# Designing a minibinder against a CopG family regulator

The target was a CopG family transcriptional regulator from Ruminococcus.

Target sequence: MSDVRIYCTDEYKKKIKIMAVKNGMTVSDMLLKIVNEAISEANDNESLQSELESINTVLSKNGGNMTAEERQKLKDRRNEIRKILQKD

Starting minibinder: MSSEEEEEIIISALEILKKQREEVKKEKKKIEKSKPSSGSAIAKVKAIAELSLLLKILERIIKGIEKLMEEAQ

Co-folded model of the target and the binder:
């Protein structure tokens, strides 16, 4: 039971060390690179896509709890986002 | 810091990231189902969008770490 968990952890440690040696980097440097790249990639079109998905969810689920002004504001923002993403 | 300590930190971080991913999924679902009685529909959109973006970031970090581990085979 506990021996199996210790053994699995040791397997992960070996894999990370092999990858760090293979790439000529420290393991910490590899993790920082992965984190930095994930953040950088998510700050452009995916932020807009996340907002678009959220607008669609709220418009479909909150029709009765939303003023006409709020609904129109969300529809206008949705159209704006679609226009931006279309130019990719 | 020794390379063994670095590896333990990394493996623990992967497990923590996976747990955090599941917690963020639960929070997003909770907000999607909530009534906007405590806030406007626009505030709800913003909250859901932020959690969705966080999930995309978490998925990339987790997959990036897992891919590097697979390539060590």
């Amino acid at each position: 039971m506990s021996d199996v968990r210790i053994y699995c952890t040791d397997e992960y440690k070996k894999k990370i060390k092999i990858m760090a040696v293979k790439n000529g980097m420290t393991v910490s440097d590899m993790l920082l690179k992965i984190v930095n790249e994930a953040i950088s990639e998510a700050n452009d079109n995916e932020s807009l896509q996340s907002e678009l998905e959220s607008i669609n969810t709220v418009l479909s689920k909150n029709g009765g709890n939303m003023t006409a002004e709020e609904r129109q504001k969300l529809k206008d923002r949705r159209n704006e986002i679609r226009k931006i993403l279309q130019k990719d | 810091m020794s390379s063994e300590e670095e590896e333990e930190i990394i493996i623990s971080a992967l497990e923590i990231l996976k747990k955090q991913r599941e917690e963020v999924k639960k929070e997003k679902k909770k907000i999607e189902k909530s009534k906007p009685s405590s806030g406007s529909a626009i505030a709800k959109v913003k909250a859901i969008a932020e959690l969705s973006l966080l999930l995309k970031i978490l998925e990339r970090i987790i997959k990036g770490i897992e891919k590097l581990m697979e390539e060590a085979q």

All structures and binding outcomes described here were computed predictions, not measurements.

## 1. Glu6→Leu + Val45→Trp

In the binder's first helix, Glu6 grazed target Val27. In its second, Val45 nestled against target Ile55, Val58 and Leu74 and made a backbone hydrogen bond to target Ser54.

Predicted affinity fell sharply, and the starting design remained the incumbent, our best so far. No reliable binding arrangement emerged. Tryptophan was probably too large for valine's hydrophobic niche, although Leu6 could have contributed.

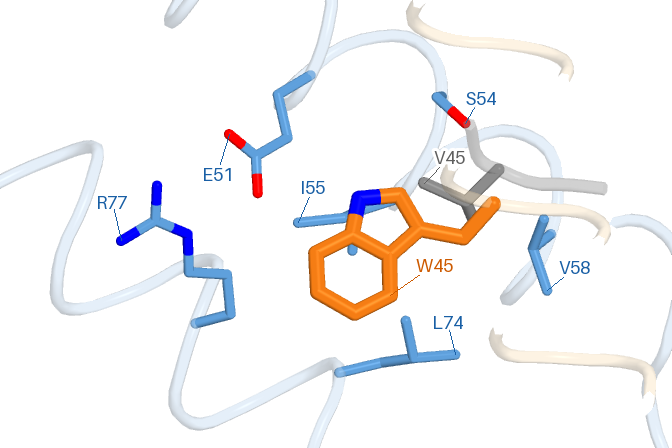
Val45→Trp near target Ile55, Val58 and Leu74, with the old side chain gray, the new one orange and target residues blue. The close-ups each come from a single predicted structure, whose polar contacts are dashed; the description keeps to bonds found in a majority of the models.

## 2. Ile10→Lys + Ser40→Tyr + Lys44→Trp

Binder Ile10, in the first helix, touched target Ile16 and Val27. Early in the second helix, Ser40 brushed target Glu70, while Lys44 met target Val58 and hydrogen-bonded to target Asn62.

The combination was predicted to diminish binding greatly and was dropped. The binder shifted: Tyr40 made a backbone hydrogen bond to target Glu70, but Lys10 found no lasting partner, and Trp44 kept only target Val58. Putting charge beside a hydrophobic patch and adding bulky rings were both plausible costs.

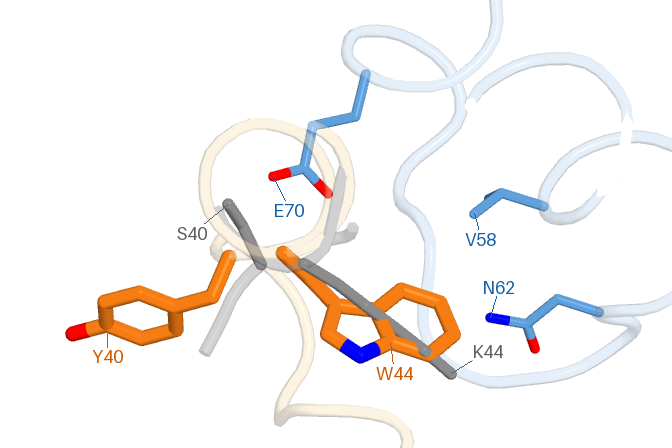
Lys44→Trp and Ser40→Tyr with target Val58, Asn62 and Glu70.

## 3. Val45→Phe + Ser52→Ala + Ile61→Thr

Along the binder's second helix, Val45 occupied its hydrophobic niche, Ser52 skimmed target Ser50, and Ile61 rested against target Val35.

Predicted affinity dropped steeply, with no trustworthy placement of the binder, so the incumbent stayed. Another aromatic at position 45 suggested crowding again, though the smaller, more polar Thr61 may also have weakened a hydrophobic contact.

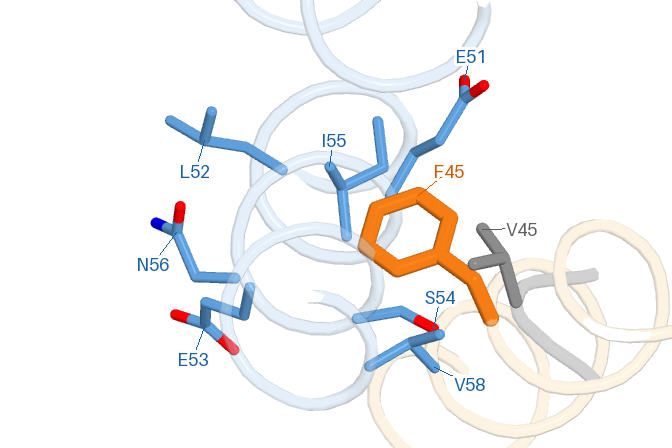
Val45→Phe laid onto the earlier design's pose, near target Ser54, Ile55 and Val58.

## 4. Ala41→Gly + Ile48→Leu + Arg60→Lys

In the same binder helix, Ala41 lightly touched target Val58, Met66 and Glu70, and Ile48 leaned on target Ser54. Arg60 contacted target Ala38 and formed salt bridges with target Glu41 and Glu46.

These substitutions were predicted to diminish binding and were not kept. Lys60 preserved the salt bridges, but Leu48 made only glancing contact, and binder Val45 lost its hydrogen bond as the pose moved. Leucine's different branching may have fitted less well, and glycine may have loosened the helix.

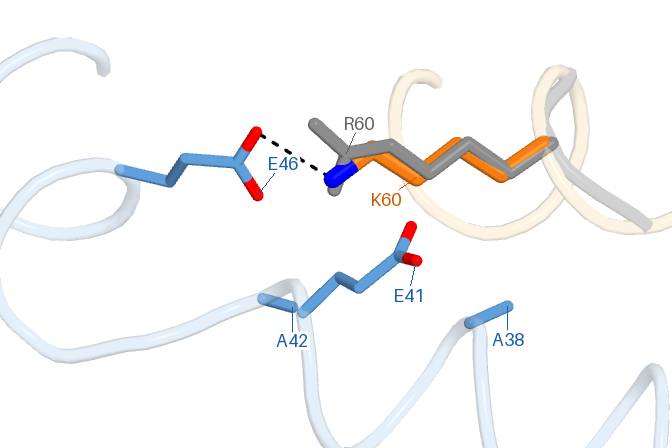
Arg60→Lys with target Ala38, Glu41 and Glu46, the old binder laid onto the new pose.

## 5. Lys33→Asp + Ser34→Gly

Binder Lys33, at the end of the first helix, had no regular partner. Ser34, in the connecting loop, grazed target Asn62.

Predicted affinity hardly moved, and the incumbent stood. Asp33 formed a salt bridge with target Lys61, while Gly34 lost contact and binder Ile10 left target Ile16. An exposed charge pair may gain little because it must compete with water.

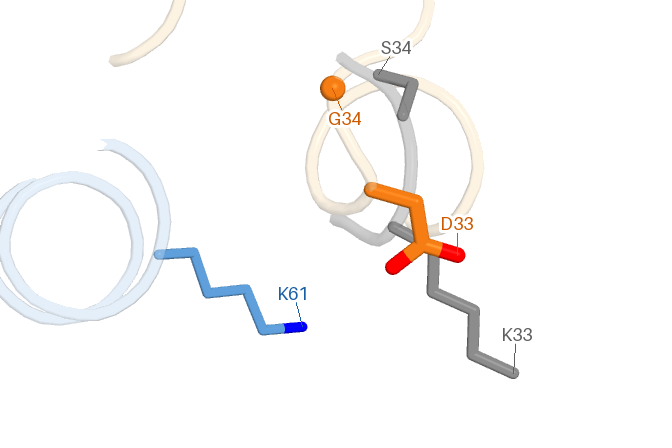
Lys33→Asp and Ser34→Gly with target Lys61.

## 6. Glu7→Leu + Leu53→Phe

Binder Glu7, in the first helix, lay against target Lys13. Leu53, midway along the second, met target Glu46 and Ser47.

The pair left predicted binding about the same and was set aside. Leu7 had no stable partner, whereas Phe53 added target Ala42 and a backbone hydrogen bond to target Ser50. There was apparently room for a ring here, though the shifted binder traded contacts elsewhere.

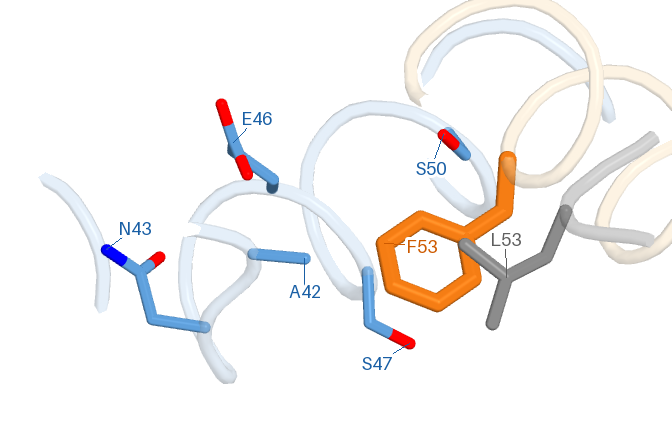
Leu53→Phe with target Ala42, Glu46, Ser47 and Ser50.

## 7. Glu7→Leu + Met69→Ile

Here the replacement of binder Glu7, beside target Lys13, came with that of Met69, which touched target Tyr12 from the second helix's far end.

Predicted affinity held level, and the incumbent remained. Neither new side chain engaged the target consistently, and the binder's first helix found other contacts. Both original interactions seemed dispensable.

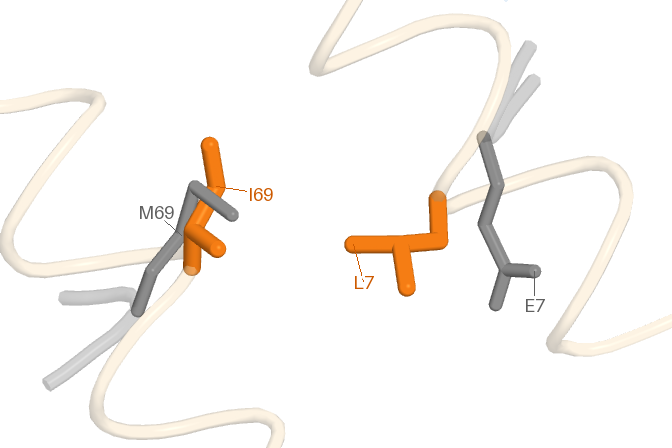
Glu7→Leu and Met69→Ile, the old binder laid onto the new pose, with no target residue close enough to draw.

## 8. Glu7→Leu + Ser34→Gly + Pro36→Ile

Besides Glu7, this design altered the binder's loop, where Ser34 brushed target Asn62 and Pro36 sat against target Asn62 and Asn65.

No real change in binding was predicted, so nothing was carried forward. Leu7 reached target Ile16, Ile36 retained target Asn62, and binder Ala41 gained a backbone hydrogen bond to target Glu70. The loop seemed to tolerate losing proline's rigidity.

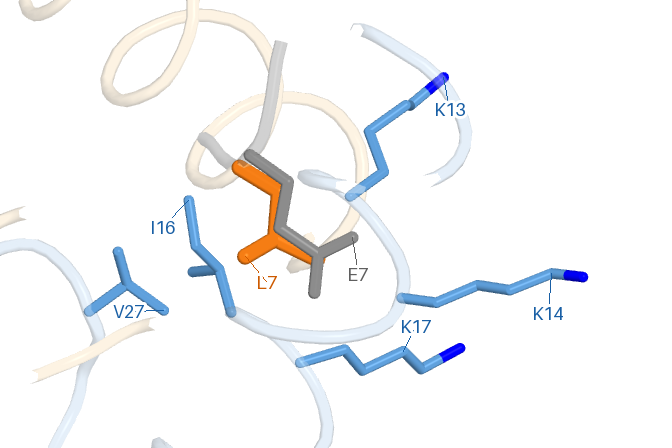
Glu7→Leu with target Lys13, Ile16 and Val27.

## 9. Glu7→Val + Ser40→Ala

Binder Glu7 bordered target Lys13, and Ser40, opening the second helix, only just reached target Glu70.

The incumbent stayed, as predicted affinity was essentially unchanged. Val7 made no lasting contact, and binder Ile42 lost target Leu74. Ala40 hydrogen-bonded to target Glu70 through its backbone, as tyrosine had, suggesting that this bond needed no particular side chain.

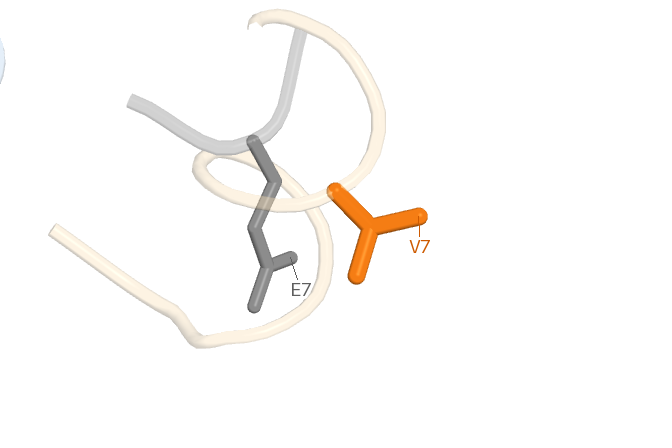
Glu7→Val, the old binder laid onto the new pose, with no target residue near enough to show.

## 10. Pro36→Ile + Lys44→Met + Ser52→Ala

The binder's loop residue Pro36 touched target Asn62 and Asn65. In the second helix, Lys44 contacted target Val58 and Asn62, and Ser52 skimmed target Ser50.

Together they were predicted to boost binding, and this design became the incumbent. In a shifted pose, Ile36 lay against target Lys61 and Met66 and shared a backbone-to-backbone hydrogen bond with target Asn65. Met44 met target Val58 and Lys61, while Ala52 made only light contacts. The backbones of binder Glu32 and Ser34 now bonded to target Lys61.

Replacing lysine with neutral, flexible methionine may have let that target lysine approach without repulsion or tryptophan's bulk. Ile36 had brought no gain in design 8, so the combination might have mattered.

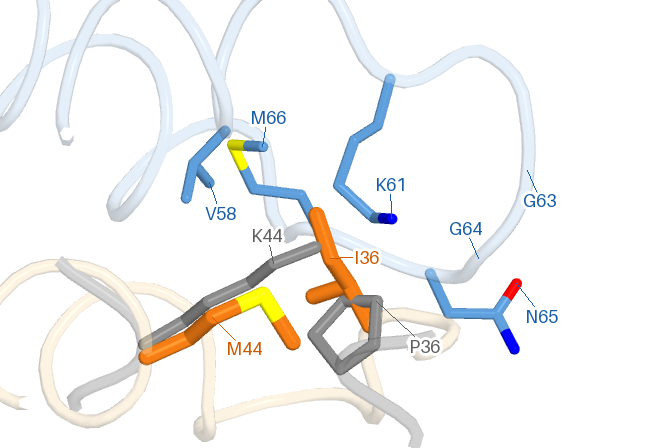
Pro36→Ile and Lys44→Met with target Val58, Lys61, Asn65 and Met66, the old binder laid onto the new pose.

## 11. Ala41→Phe + Leu54→Tyr + Lys56→Tyr

In the new incumbent's second helix, Ala41 sat against target Met66 and Glu70, and Leu54 touched target Val4. Lys56 grazed target Glu46, Gln49 and Ser50.

Predicted affinity fell, and the design was discarded. Phe41 touched more of the target, Tyr56 reached target Ala42 and Glu46, and Tyr54 lost contact. However, binder residues 32, 34 and 36 all lost their interactions with target Lys61. The ring at 41 may have pushed the loop aside.

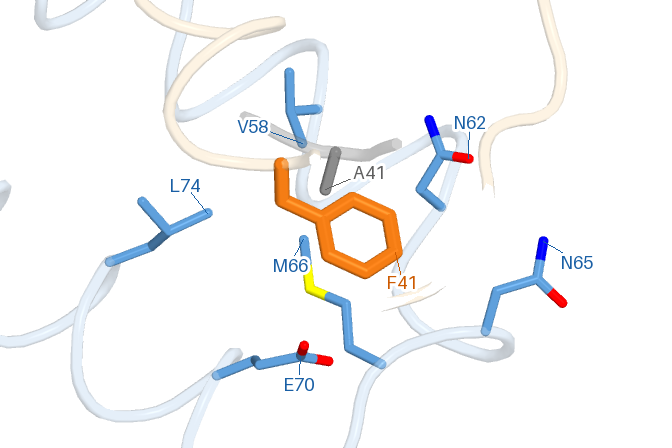
Ala41→Phe with target Val58, Asn62, Asn65, Met66 and Glu70.

## 12. Val24→Lys + Leu54→Thr

Binder Val24, in the first helix, had no consistent target contact, while Leu54 met target Val4.

Predicted binding was comparable, and the incumbent was retained. Neither replacement engaged the target steadily, so the contact with target Val4 probably contributed little.

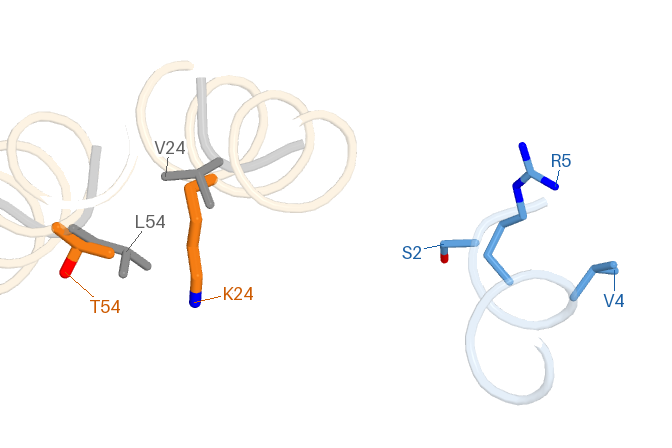
Leu54→Thr and Val24→Lys with target Ser2, Val4 and Arg5.

## 13. Leu54→Phe + Arg60→Ser + Ile65→Val

Along the binder's second helix, Leu54 touched target Val4, Arg60 made salt bridges with target Glu41 and Glu46, and Ile65 rested on target Leu31.

Predicted affinity neither rose nor fell appreciably, leaving the incumbent in place. Phe54 lost contact, Val65 kept target Leu31, and Ser60 merely brushed target Ala38. Arginine's salt bridges thus appeared expendable, which also made Lys60 a less likely culprit in design 4.

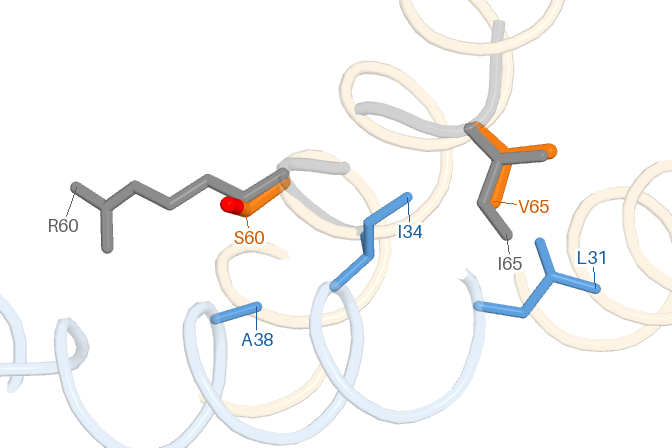
Arg60→Ser and Ile65→Val with target Leu31, Ile34 and Ala38, the old binder laid onto the new pose.

## 14. Lys35→Tyr + Ser38→Asn + Ile48→Phe

In the binder's loop, Lys35 skimmed target Lys61, and Ser38 skimmed target Asn65 and Thr67. Helical Ile48 leaned on target Ser54.

A large fall in predicted affinity ruled this design out. Phe48 added target Thr57, Tyr35 grazed target Asn65 and Met66, and Asn38 lost contact. Binder Ser34 and Ile36 let go of target Lys61. Either the altered loop or the larger residue at 48 could have disturbed that fit.

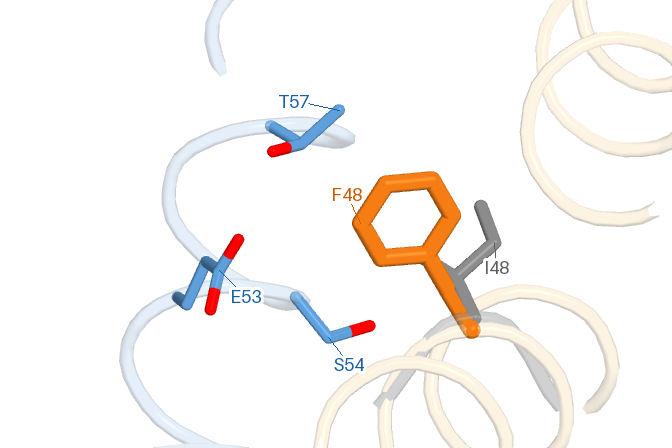
Ile48→Phe with target Glu53, Ser54 and Thr57, the old binder laid onto the new pose.

## 15. Lys35→Ile + Ala41→Val

Binder Lys35 lightly touched target Lys61 from the loop, and Ala41 fitted against target Met66 and Glu70.

This pair was predicted to diminish binding severely, and the incumbent survived. Ile35 met target Asn62 and Val41 added target Leu74, but the binder moved, and its residues 32, 34 and 36 again lost their hold on target Lys61. Each substitution echoed an earlier setback, so either could have been responsible.

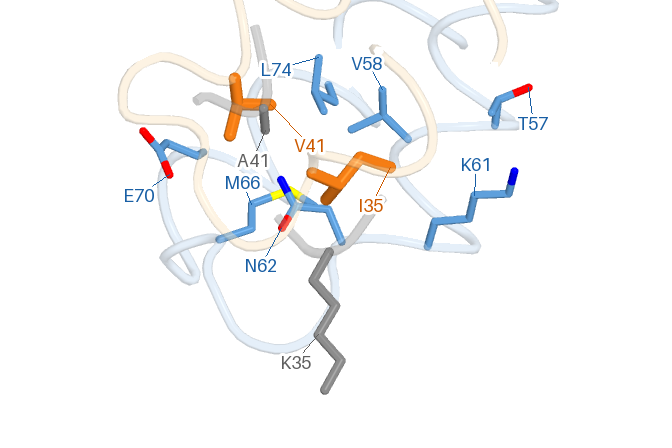
Ala41→Val and Lys35→Ile with target Lys61, Asn62, Met66, Glu70 and Leu74.

## 16. Ala52→Leu + Gly64→Lys

In the binder's second helix, Ala52 only brushed target Ser50 and Glu53, and Gly64 just reached target Ile34.

Predicted affinity rose, making this the incumbent. Leu52 settled against target Ser50, Glu53 and Ser54. Lys64 lay along target Ile34 and Ala38 and formed salt bridges with target Glu37 and Glu41. Both probably filled unused space, and replacing glycine may have steadied the helix, though their contributions were not separated.

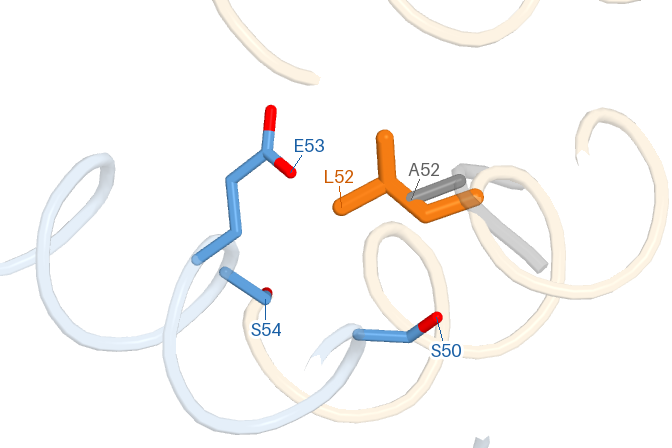
Ala52→Leu with target Ser50, Glu53 and Ser54.

## 17. Ser40→Gly + Leu53→Phe + Leu54→Phe

In the same binder helix, Ser40 made a backbone hydrogen bond to target Glu70, Leu53 contacted target Glu46 and Ser47, and Leu54 now lacked a regular partner.

Predicted binding stayed much the same, as did the incumbent. Gly40 kept the bond, Phe54 grazed target Val4, and Phe53 repeated its extra contacts from design 6. Why those again brought no gain was unclear.

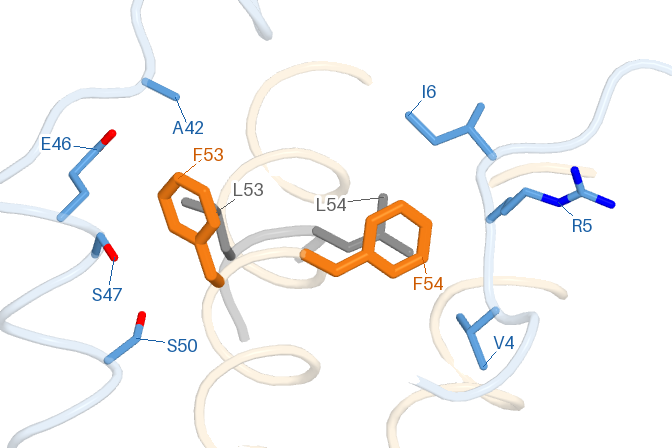
Leu53→Phe and Leu54→Phe with target Val4, Ala42, Glu46, Ser47 and Ser50.

## What the predictions favored

Design 16 was the best overall, carrying Pro36→Ile + Lys44→Met + Ser52→Leu + Gly64→Lys, with a confidently modelled interface and higher predicted affinity than the start.

Final sequence: MSSEEEEEIIISALEILKKQREEVKKEKKKIEKSKISSGSAIAMVKAIAELLLLLKILERIIKKIEKLMEEAQ

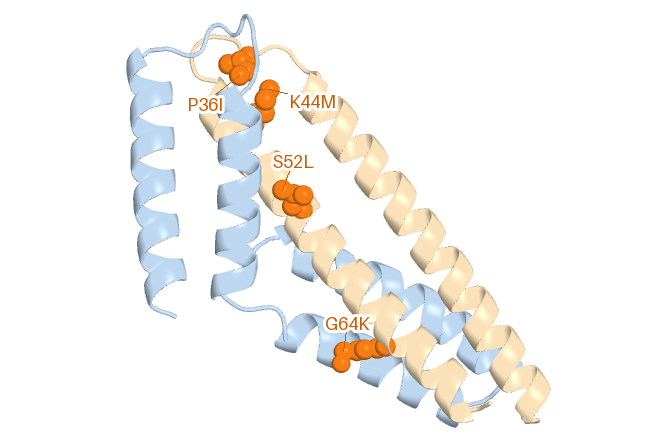
The final complex, with the target pale blue, the binder pale orange and side chains differing from the start as orange spheres.

The binder's second helix and the preceding loop carried most of the interface. The predictions favored compact Val45 against target Ile55, Val58 and Leu74, supported by binder Ala41 and Ile48. They also favored nonpolar binder Ile36 and Met44 beside target Lys61, with loop backbone bonds intact. Farther along, they favored leucine at 52, a long positive side chain at 64 facing target Glu37 and Glu41, and aliphatic residues at 61 and 65 against target Val35 and Leu31.

Binder positions 7, 53, 54 and 60 tolerated change without predicted gain. The substitutions to avoid, though always tested alongside others, were aromatics at 45, tryptophan at 44, and replacements of Lys35, Ala41 or Ile48. Overall, the predictions favored filling gaps along the helix while preserving the fit around target Val58 and Lys61.